Minibinder design against an ESAT-6-like protein

The target is an ESAT-6-like protein from Actinomycetaceae.

Target sequence: MSMFQVDSTQVAGASAAVSTSGSRLRAEVASMMTQLTALNSGWQGSAQLSFTECITQWQAVQTQVEEALDSISTRLMAASRTYEEAEAQAQSLFAR

Starting binder: MKKSKDERARERAREIIERLTYRLARLNKDVLDALEETGENAETFKDAFAKSLRVLRKFLRRMR

Modelled complex:
Amino acid sequence: MSMFQVDSTQVAGASAAVSTSGSRLRAEVASMMTQLTALNSGWQGSAQLSFTECITQWQAVQTQVEEALDSISTRLMAASRTYEEAEAQAQSLFAR
Amino acid sequence: MKKSKDERARERAREIIERLTYRLARLNKDVLDALEETGENAETFKDAFAKSLRVLRKFLRRMR
């Protein structure tokens, strides 16, 4: 029947899930940094500084992950349209 | 003792980081599954994700 069982709804759903997960990660990072800042007044010594340095480094890398997710999401939506056209073309050939 | 206040703060920070690590791993799986259906290249995403987890795991080891 179909050459490949992927439709635009499934791909669009995957794209939305990727975008949503990126937004949730950004929100969780922001919440974590707020909580760590609030804890800062109770912390002592170099452990606090080391912890802050690691989280700052992680945030920079996480931004790259989120950008890659956004790019993938955009490409998934474009692919959904292309796949829909190929499926319609195959159905047209079969109908004849 | 300061230990109880400092211990709570460190435990909560570790819990938050461990939860983020778990969520990132689940997200990676969901994204790769979706990309496999479409054939999209995921190498840049995989590389960035691996680096992200490596930084978090390094932190968890330093705070044990």
């Amino acid at each position: 029947m179909s050459m490949f069982q992927v439709d635009s709804t499934q791909v669009a759903g995957a794209s939305a899930a990727v975008s949503t997960s990126g937004s949730r990660l950004r929100a969780e990072v922001a919440s974590m940094m707020t909580q760590l800042t609030a804890l800062n007044s109770g912390w002592q010594g170099s452990a606090q500084l080391s912890f802050t340095e690691c989280i700052t480094q992680w945030q920079a890398v996480q931004t790259q992950v989120e950008e890659a997710l956004d790019s993938i999401s955009t490409r998934l939506m474009a692919a959904s349209r292309t796949y829909e056209e190929a499926e319609a073309q195959a159905q047209s050939l079969f109908a004849r | 003792m300061k230990k109880s206040k400092d211990e709570r703060a460190r435990e909560r920070a570790r819990e938050i980081i461990e939860r983020l690590t778990y969520r990132l791993a689940r997200l990676n799986k969901d994204v790769l599954d979706a990309l496999e259906e479409t054939g999209e290249n995921a190498e840049t995403f995989k590389d960035a994700f691996a680096k992200s987890l490596r930084v978090l795991r390094k932190f968890l080891r330093r705070m044990r």

All structures and binding effects described here are computed, and none has been measured.

1. The binder swap Leu20→Ser is predicted to bind more tightly than the starting design. In helix 1, leucine rests against target Met32 and Trp58. Serine keeps Met32, gives up Trp58 and hydrogen-bonds to target Glu28, which binder Leu24 now also touches. Pairing a hydroxyl with this acidic residue may outweigh the lost packing, including that of binder Ala13 with target Phe51. This candidate becomes the reference, the design on which swaps are made and judged.

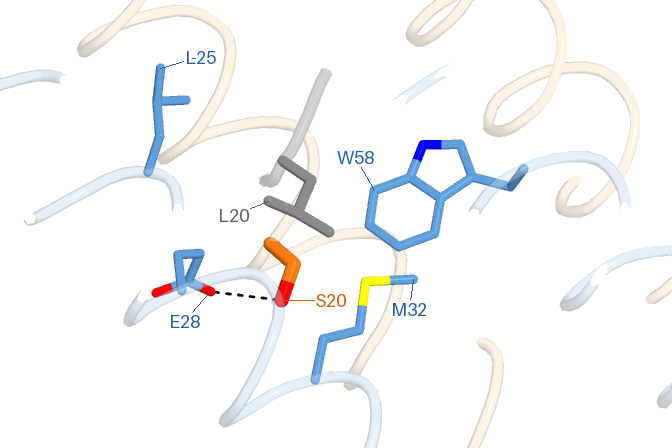
Leu20→Ser, with the old side chain gray, the new one orange, and target Leu25, Glu28, Met32 and Trp58 blue. In every panel, a dashed line is a polar contact in that particular model; the text follows the consensus of the predictions, so the two can differ.

2. Arg12→Glu leaves predicted binding about the same. Both side chains reach from helix 1 to target Leu39, although binder Val55 loses target Gln57. Tolerance of a charge reversal suggests that the Leu39 contact uses the side chain's carbon stem more than its tip. Arg12 stays.

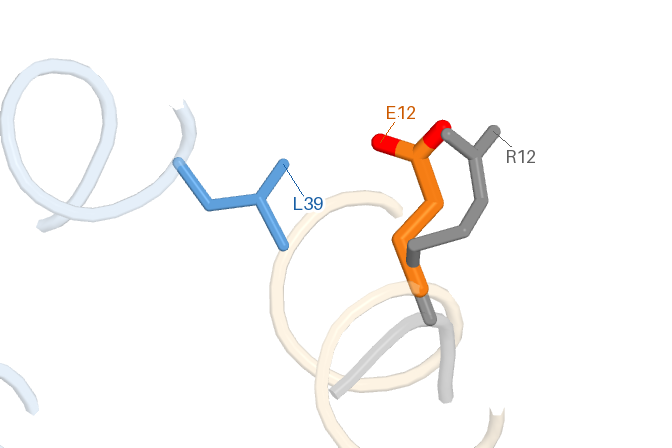
Arg12→Glu beside target Leu39.

3. With Val55→Leu, predicted binding is stronger. Valine in helix 2 touches target Gln57 and Trp58, and the longer leucine keeps both while reaching Val61. The added nonpolar contact is a plausible cause, as is leucine's greater preference for helices. The swap joins the reference.

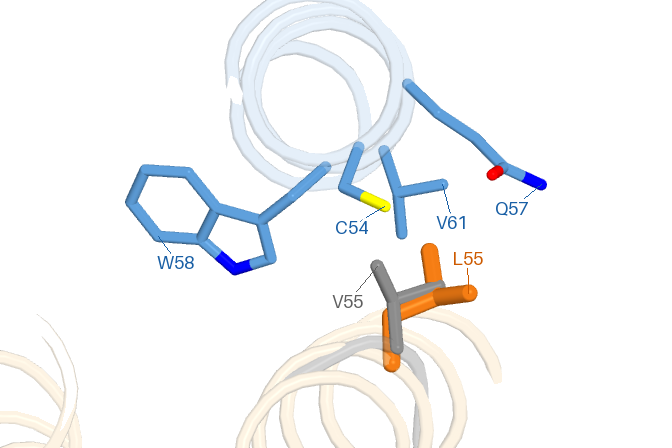
Val55→Leu among target Cys54, Gln57, Trp58 and Val61.

4. Met63→Lys is predicted to be harmless, without being a gain. Methionine at the end of helix 2 lies against target Phe51, whereas the charged lysine finds no lasting partner. Binder Leu55's helix neighbour Phe59 also loses target Cys54 and Ile55. The contacts do not explain why these losses cost so little. Met63 is retained.

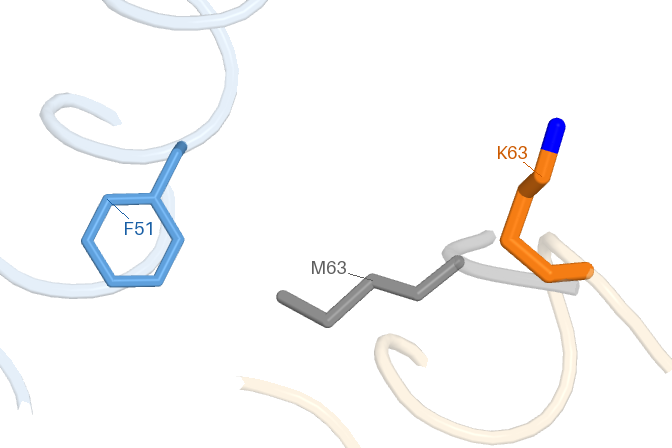
Met63→Lys near target Phe51.

5. Glu37→Lys is level with the reference by the score. Late in helix 1, glutamate only grazes target Val6 and Gln10, while the lysine variant forms a backbone hydrogen bond with Gln10. That bond, at the edge of the interface, apparently adds little, and the swap is dropped.

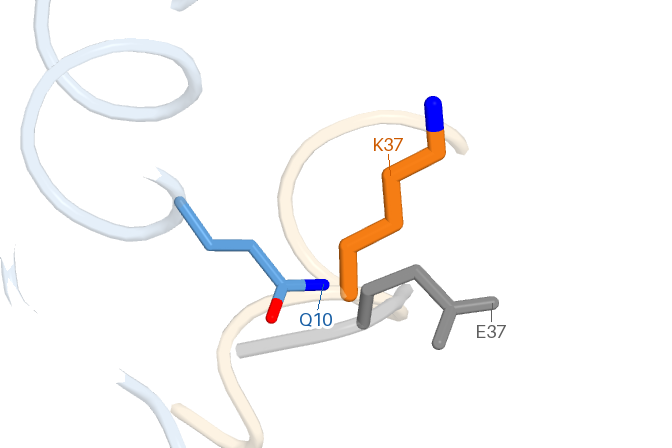
Glu37→Lys with target Gln10.

6. Lys5→Pro makes no appreciable difference to predicted binding. Lysine brushes target Ser41 and Gly42, and proline instead sits against Gln44 in a target loop. Proline often disrupts helices, but is probably tolerated here because helix 1 is just beginning. The reference keeps Lys5.

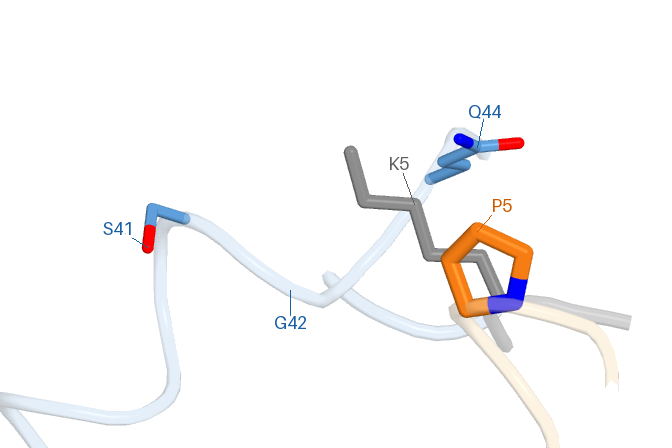
Lys5→Pro alongside target Ser41, Gly42 and Gln44.

7. The Phe49→Asp candidate is about as likely to bind as the reference, by the model. The helix 2 phenylalanine meets target Leu25 and Val65, but aspartate scarcely reaches Val65, and binder Ile16 loses target Leu39. A charge beside nonpolar residues would usually be costly, so this position seems to contribute little. Phe49 remains.

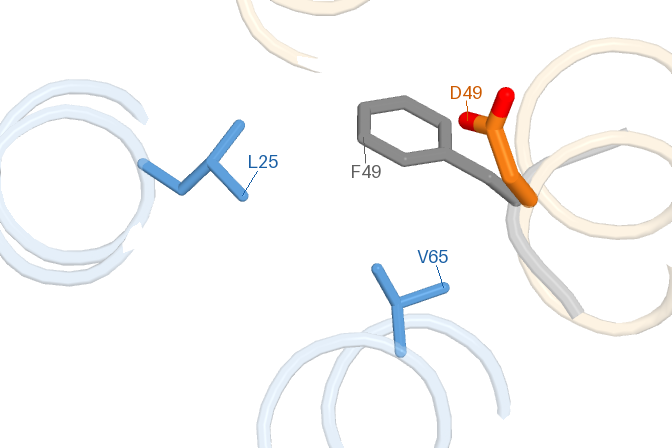
Phe49→Asp opposite target Leu25 and Val65.

8. After Glu40→Asp, predicted binding is essentially unchanged. From the loop between the binder's helices, either acid forms a salt bridge with target Arg75. The shorter aspartate loses glutamate's additional packing against that arginine, which therefore looks dispensable. Glu40 stays.

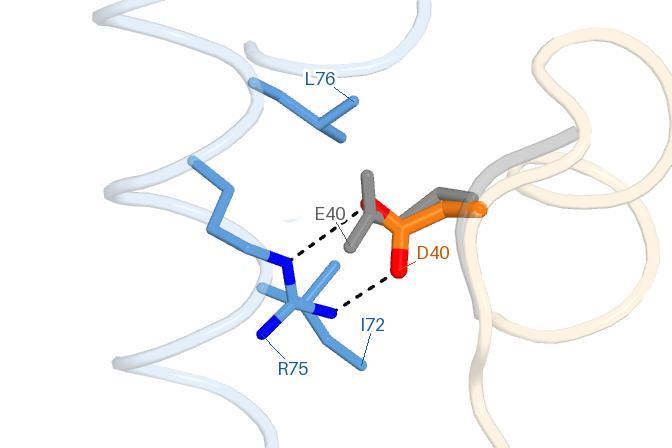
Glu40→Asp with target Ile72, Arg75 and Leu76.

9. Arg10→Met is predicted to be neutral. Arginine in helix 1 makes only glancing contact with target Trp43, while methionine settles against it. A flexible nonpolar chain suits an aromatic ring, yet the closer fit brings no clear benefit and is not adopted.

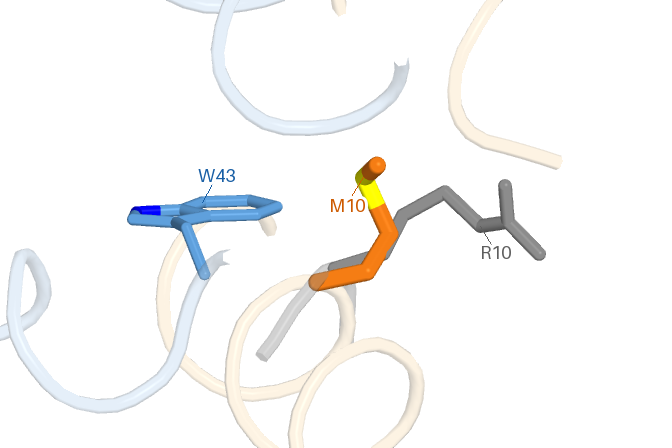
Arg10→Met beside target Trp43.

10. Arg12→Lys roughly ties with the reference by the score. Lysine preserves both the positive charge and the contact with target Leu39. As with glutamate, a carbon stem appears to be enough here. The reference is unchanged.

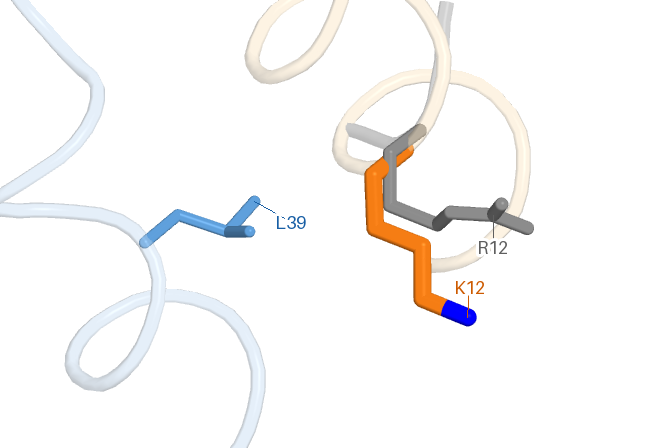
Arg12→Lys next to target Leu39.

11. With Phe49→Trp, predicted binding holds steady. The larger ring gives up target Leu25 and only skims Gln62 and Val65. Elsewhere, binder Ile17, Leu24 and Arg62 gain target Met32, Leu25 and Cys54 respectively, while binder Lys51 loses Val61. Since aspartate fares similarly, position 49 seems permissive in size and polarity. The swap is set aside.

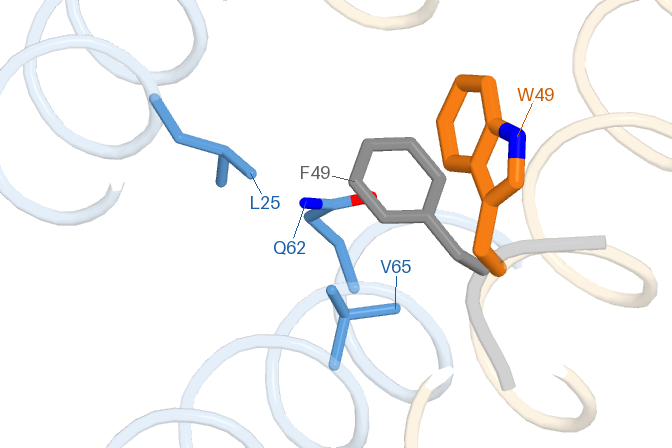
Phe49→Trp with target Leu25, Gln62 and Val65.

12. Arg12→Leu/Leu55→Val is predicted to bind more weakly. Binder Leu12 maintains the contact with target Leu39, but Val55 holds only Trp58, losing Gln57 and Val61. The shorter side chain at 55 is the likelier cause, because it undoes the gain isolated in candidate 3. Neither swap is kept.

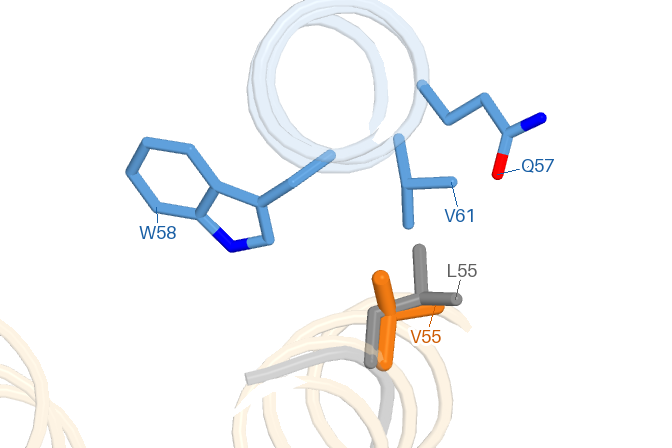
Leu55→Val facing target Gln57, Trp58 and Val61.

13. Leu24→Ala/Phe45→Leu is inferior by the score. In helix 1, alanine loses leucine's contact with target Glu28 and hardly reaches Leu25. In helix 2, Leu45 keeps target Leu69 and adds Ala68, but lacks the ring's contacts with Val65 and Ile72. Both swaps remove nonpolar bulk and may loosen the fit, though their effects cannot be separated. The reference stands.

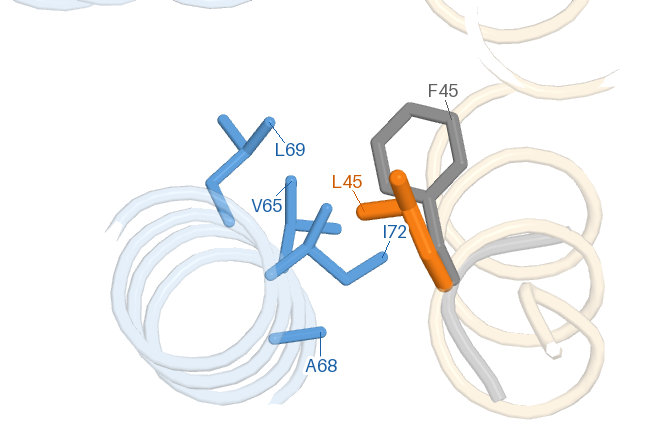
Phe45→Leu among target Val65, Ala68, Leu69 and Ile72.

14. Phe59→Leu/Arg62→Ile is superior by the score. Near the end of helix 2, Leu59 retains target Cys54 and Ile55 and trades Trp58 for Phe51. Ile62 replaces arginine's hydrogen bond to target Ser50 with packing against Ser50, Phe51 and Cys54. Other contacts shift too: binder Leu56 gains target Met32 and Lys58 gains Cys54, while binder Phe45 loses Ile72, among other changes. Branched aliphatic side chains may suit this largely nonpolar patch, but neither swap can be credited alone. Both enter the reference.

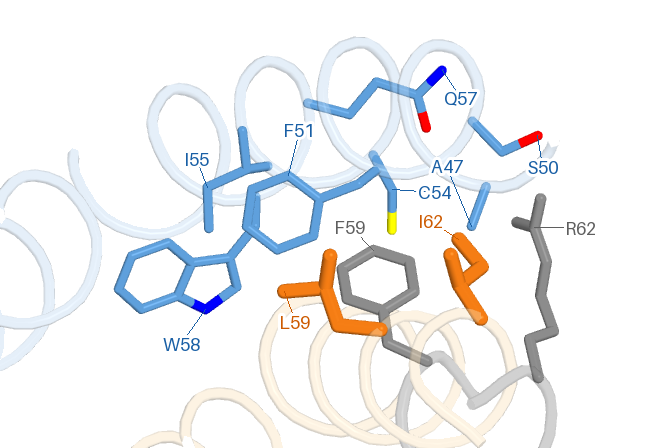
Phe59→Leu/Arg62→Ile with target Ala47, Ser50, Phe51, Cys54, Ile55, Gln57 and Trp58.

15. For Arg10→Lys/Leu56→Tyr, predicted binding is far weaker. Lys10 lies against target Trp43 and Ala47, where arginine only grazes Trp43. Tyr56 in helix 2 touches target Met32 and Trp58, just as leucine does. However, binder Ala9 loses target Gly42 and binder Leu35 loses target Val18. The bulkier, more polar tyrosine might disturb how the helices sit, although the pairing leaves the cause uncertain. Both swaps are discarded.

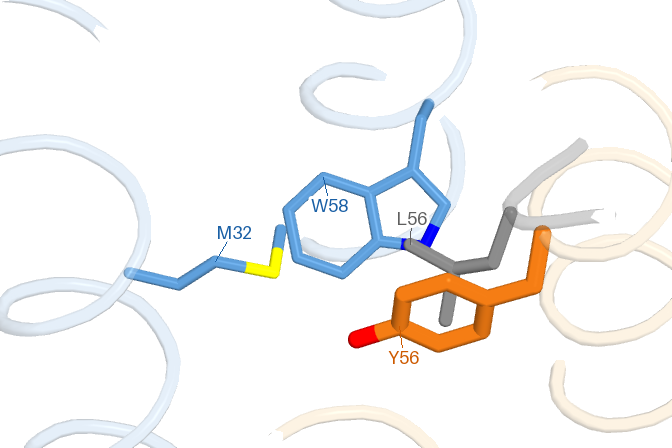
Leu56→Tyr beside target Met32 and Trp58.

16. Phe45→Trp is predicted to be harmless but no better. Tryptophan preserves the contacts with target Val65 and Leu69 and extends to Leu25. This nonpolar patch seems to have room for a larger ring without rewarding it. Phe45 stays.

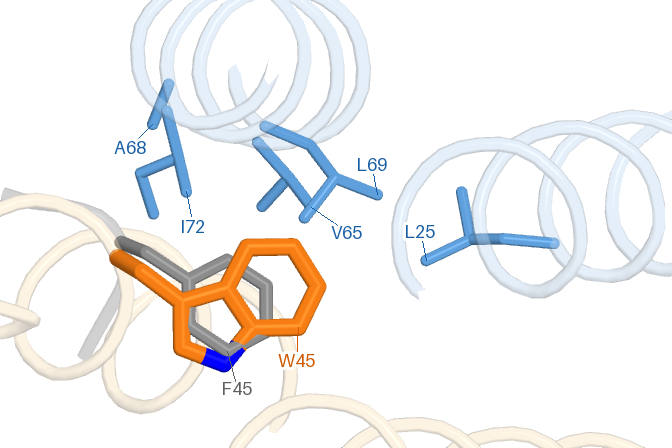
Phe45→Trp with target Leu25, Val65, Ala68, Leu69 and Ile72.

17. Leu56→Tyr/Met63→Leu is much less likely to bind, by the model. Tyr56 keeps target Trp58 but loses Met32. Leu63 matches methionine's contacts with target Trp43 and Phe51, and binder Ile17 gains Phe51. Tyrosine is common to this large drop and that of candidate 15, so a poor fit beside target Trp58 is the likeliest explanation, though the swap is never tested alone. Neither swap is carried forward.

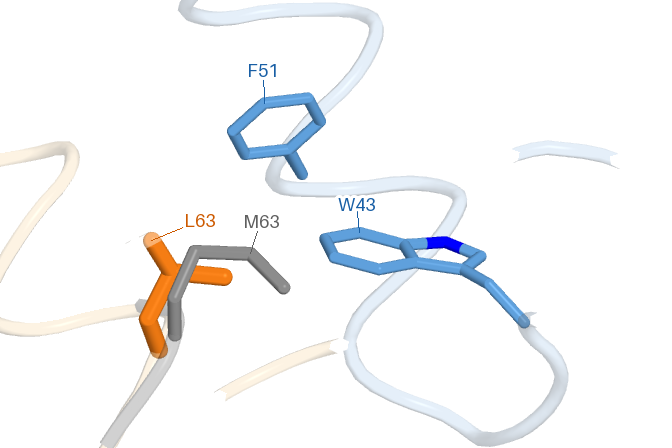
Met63→Leu near target Trp43 and Phe51.

The best design is candidate 14, carrying Leu20→Ser/Val55→Leu/Phe59→Leu/Arg62→Ile. It is far superior to the start by the score, and its interface is predicted with confidence.

Final binder: MKKSKDERARERAREIIERSTYRLARLNKDVLDALEETGENAETFKDAFAKSLRLLRKLLRIMR

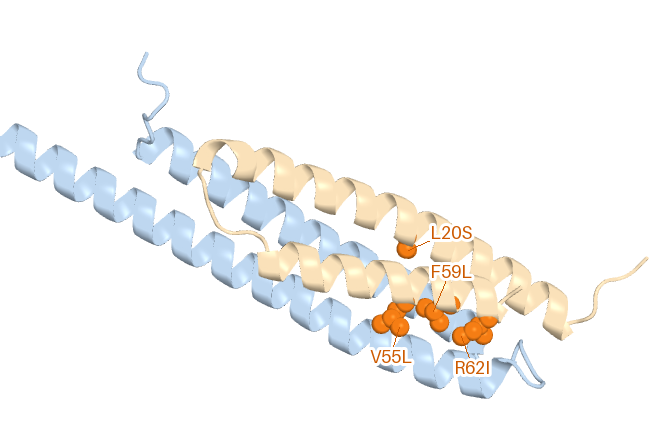
The final complex, with the target pale blue, the binder pale orange and the side chains that differ from the start as orange spheres.

Against this target, the predictions favor an aliphatic face on binder helix 2. Leucine at 55 spans target Cys54, Gln57, Trp58 and Val61, and leucine at 56 meets Met32 and Trp58. Leucine at 59 and isoleucine at 62, favored as a pair, cover the patch around target Phe51 and Cys54. On helix 1, they favor a small hydrogen-bonding serine at 20, facing target Glu28.

The modelled interface also includes salt bridges from binder Arg23 to target Glu28 and binder Glu40 to target Arg75, and hydrogen bonds from binder Ser52 to target Trp58 and Gln62. Of these, only position 40 is varied, and either acid serves. Binder positions 5, 10, 12, 37, 49 and 63 tolerate the single swaps tried, and 45 accepts either phenylalanine or tryptophan. The predictions argue against shortening 55 to valine, shrinking 24 and 45 together and, most strongly, combinations that put tyrosine at 56.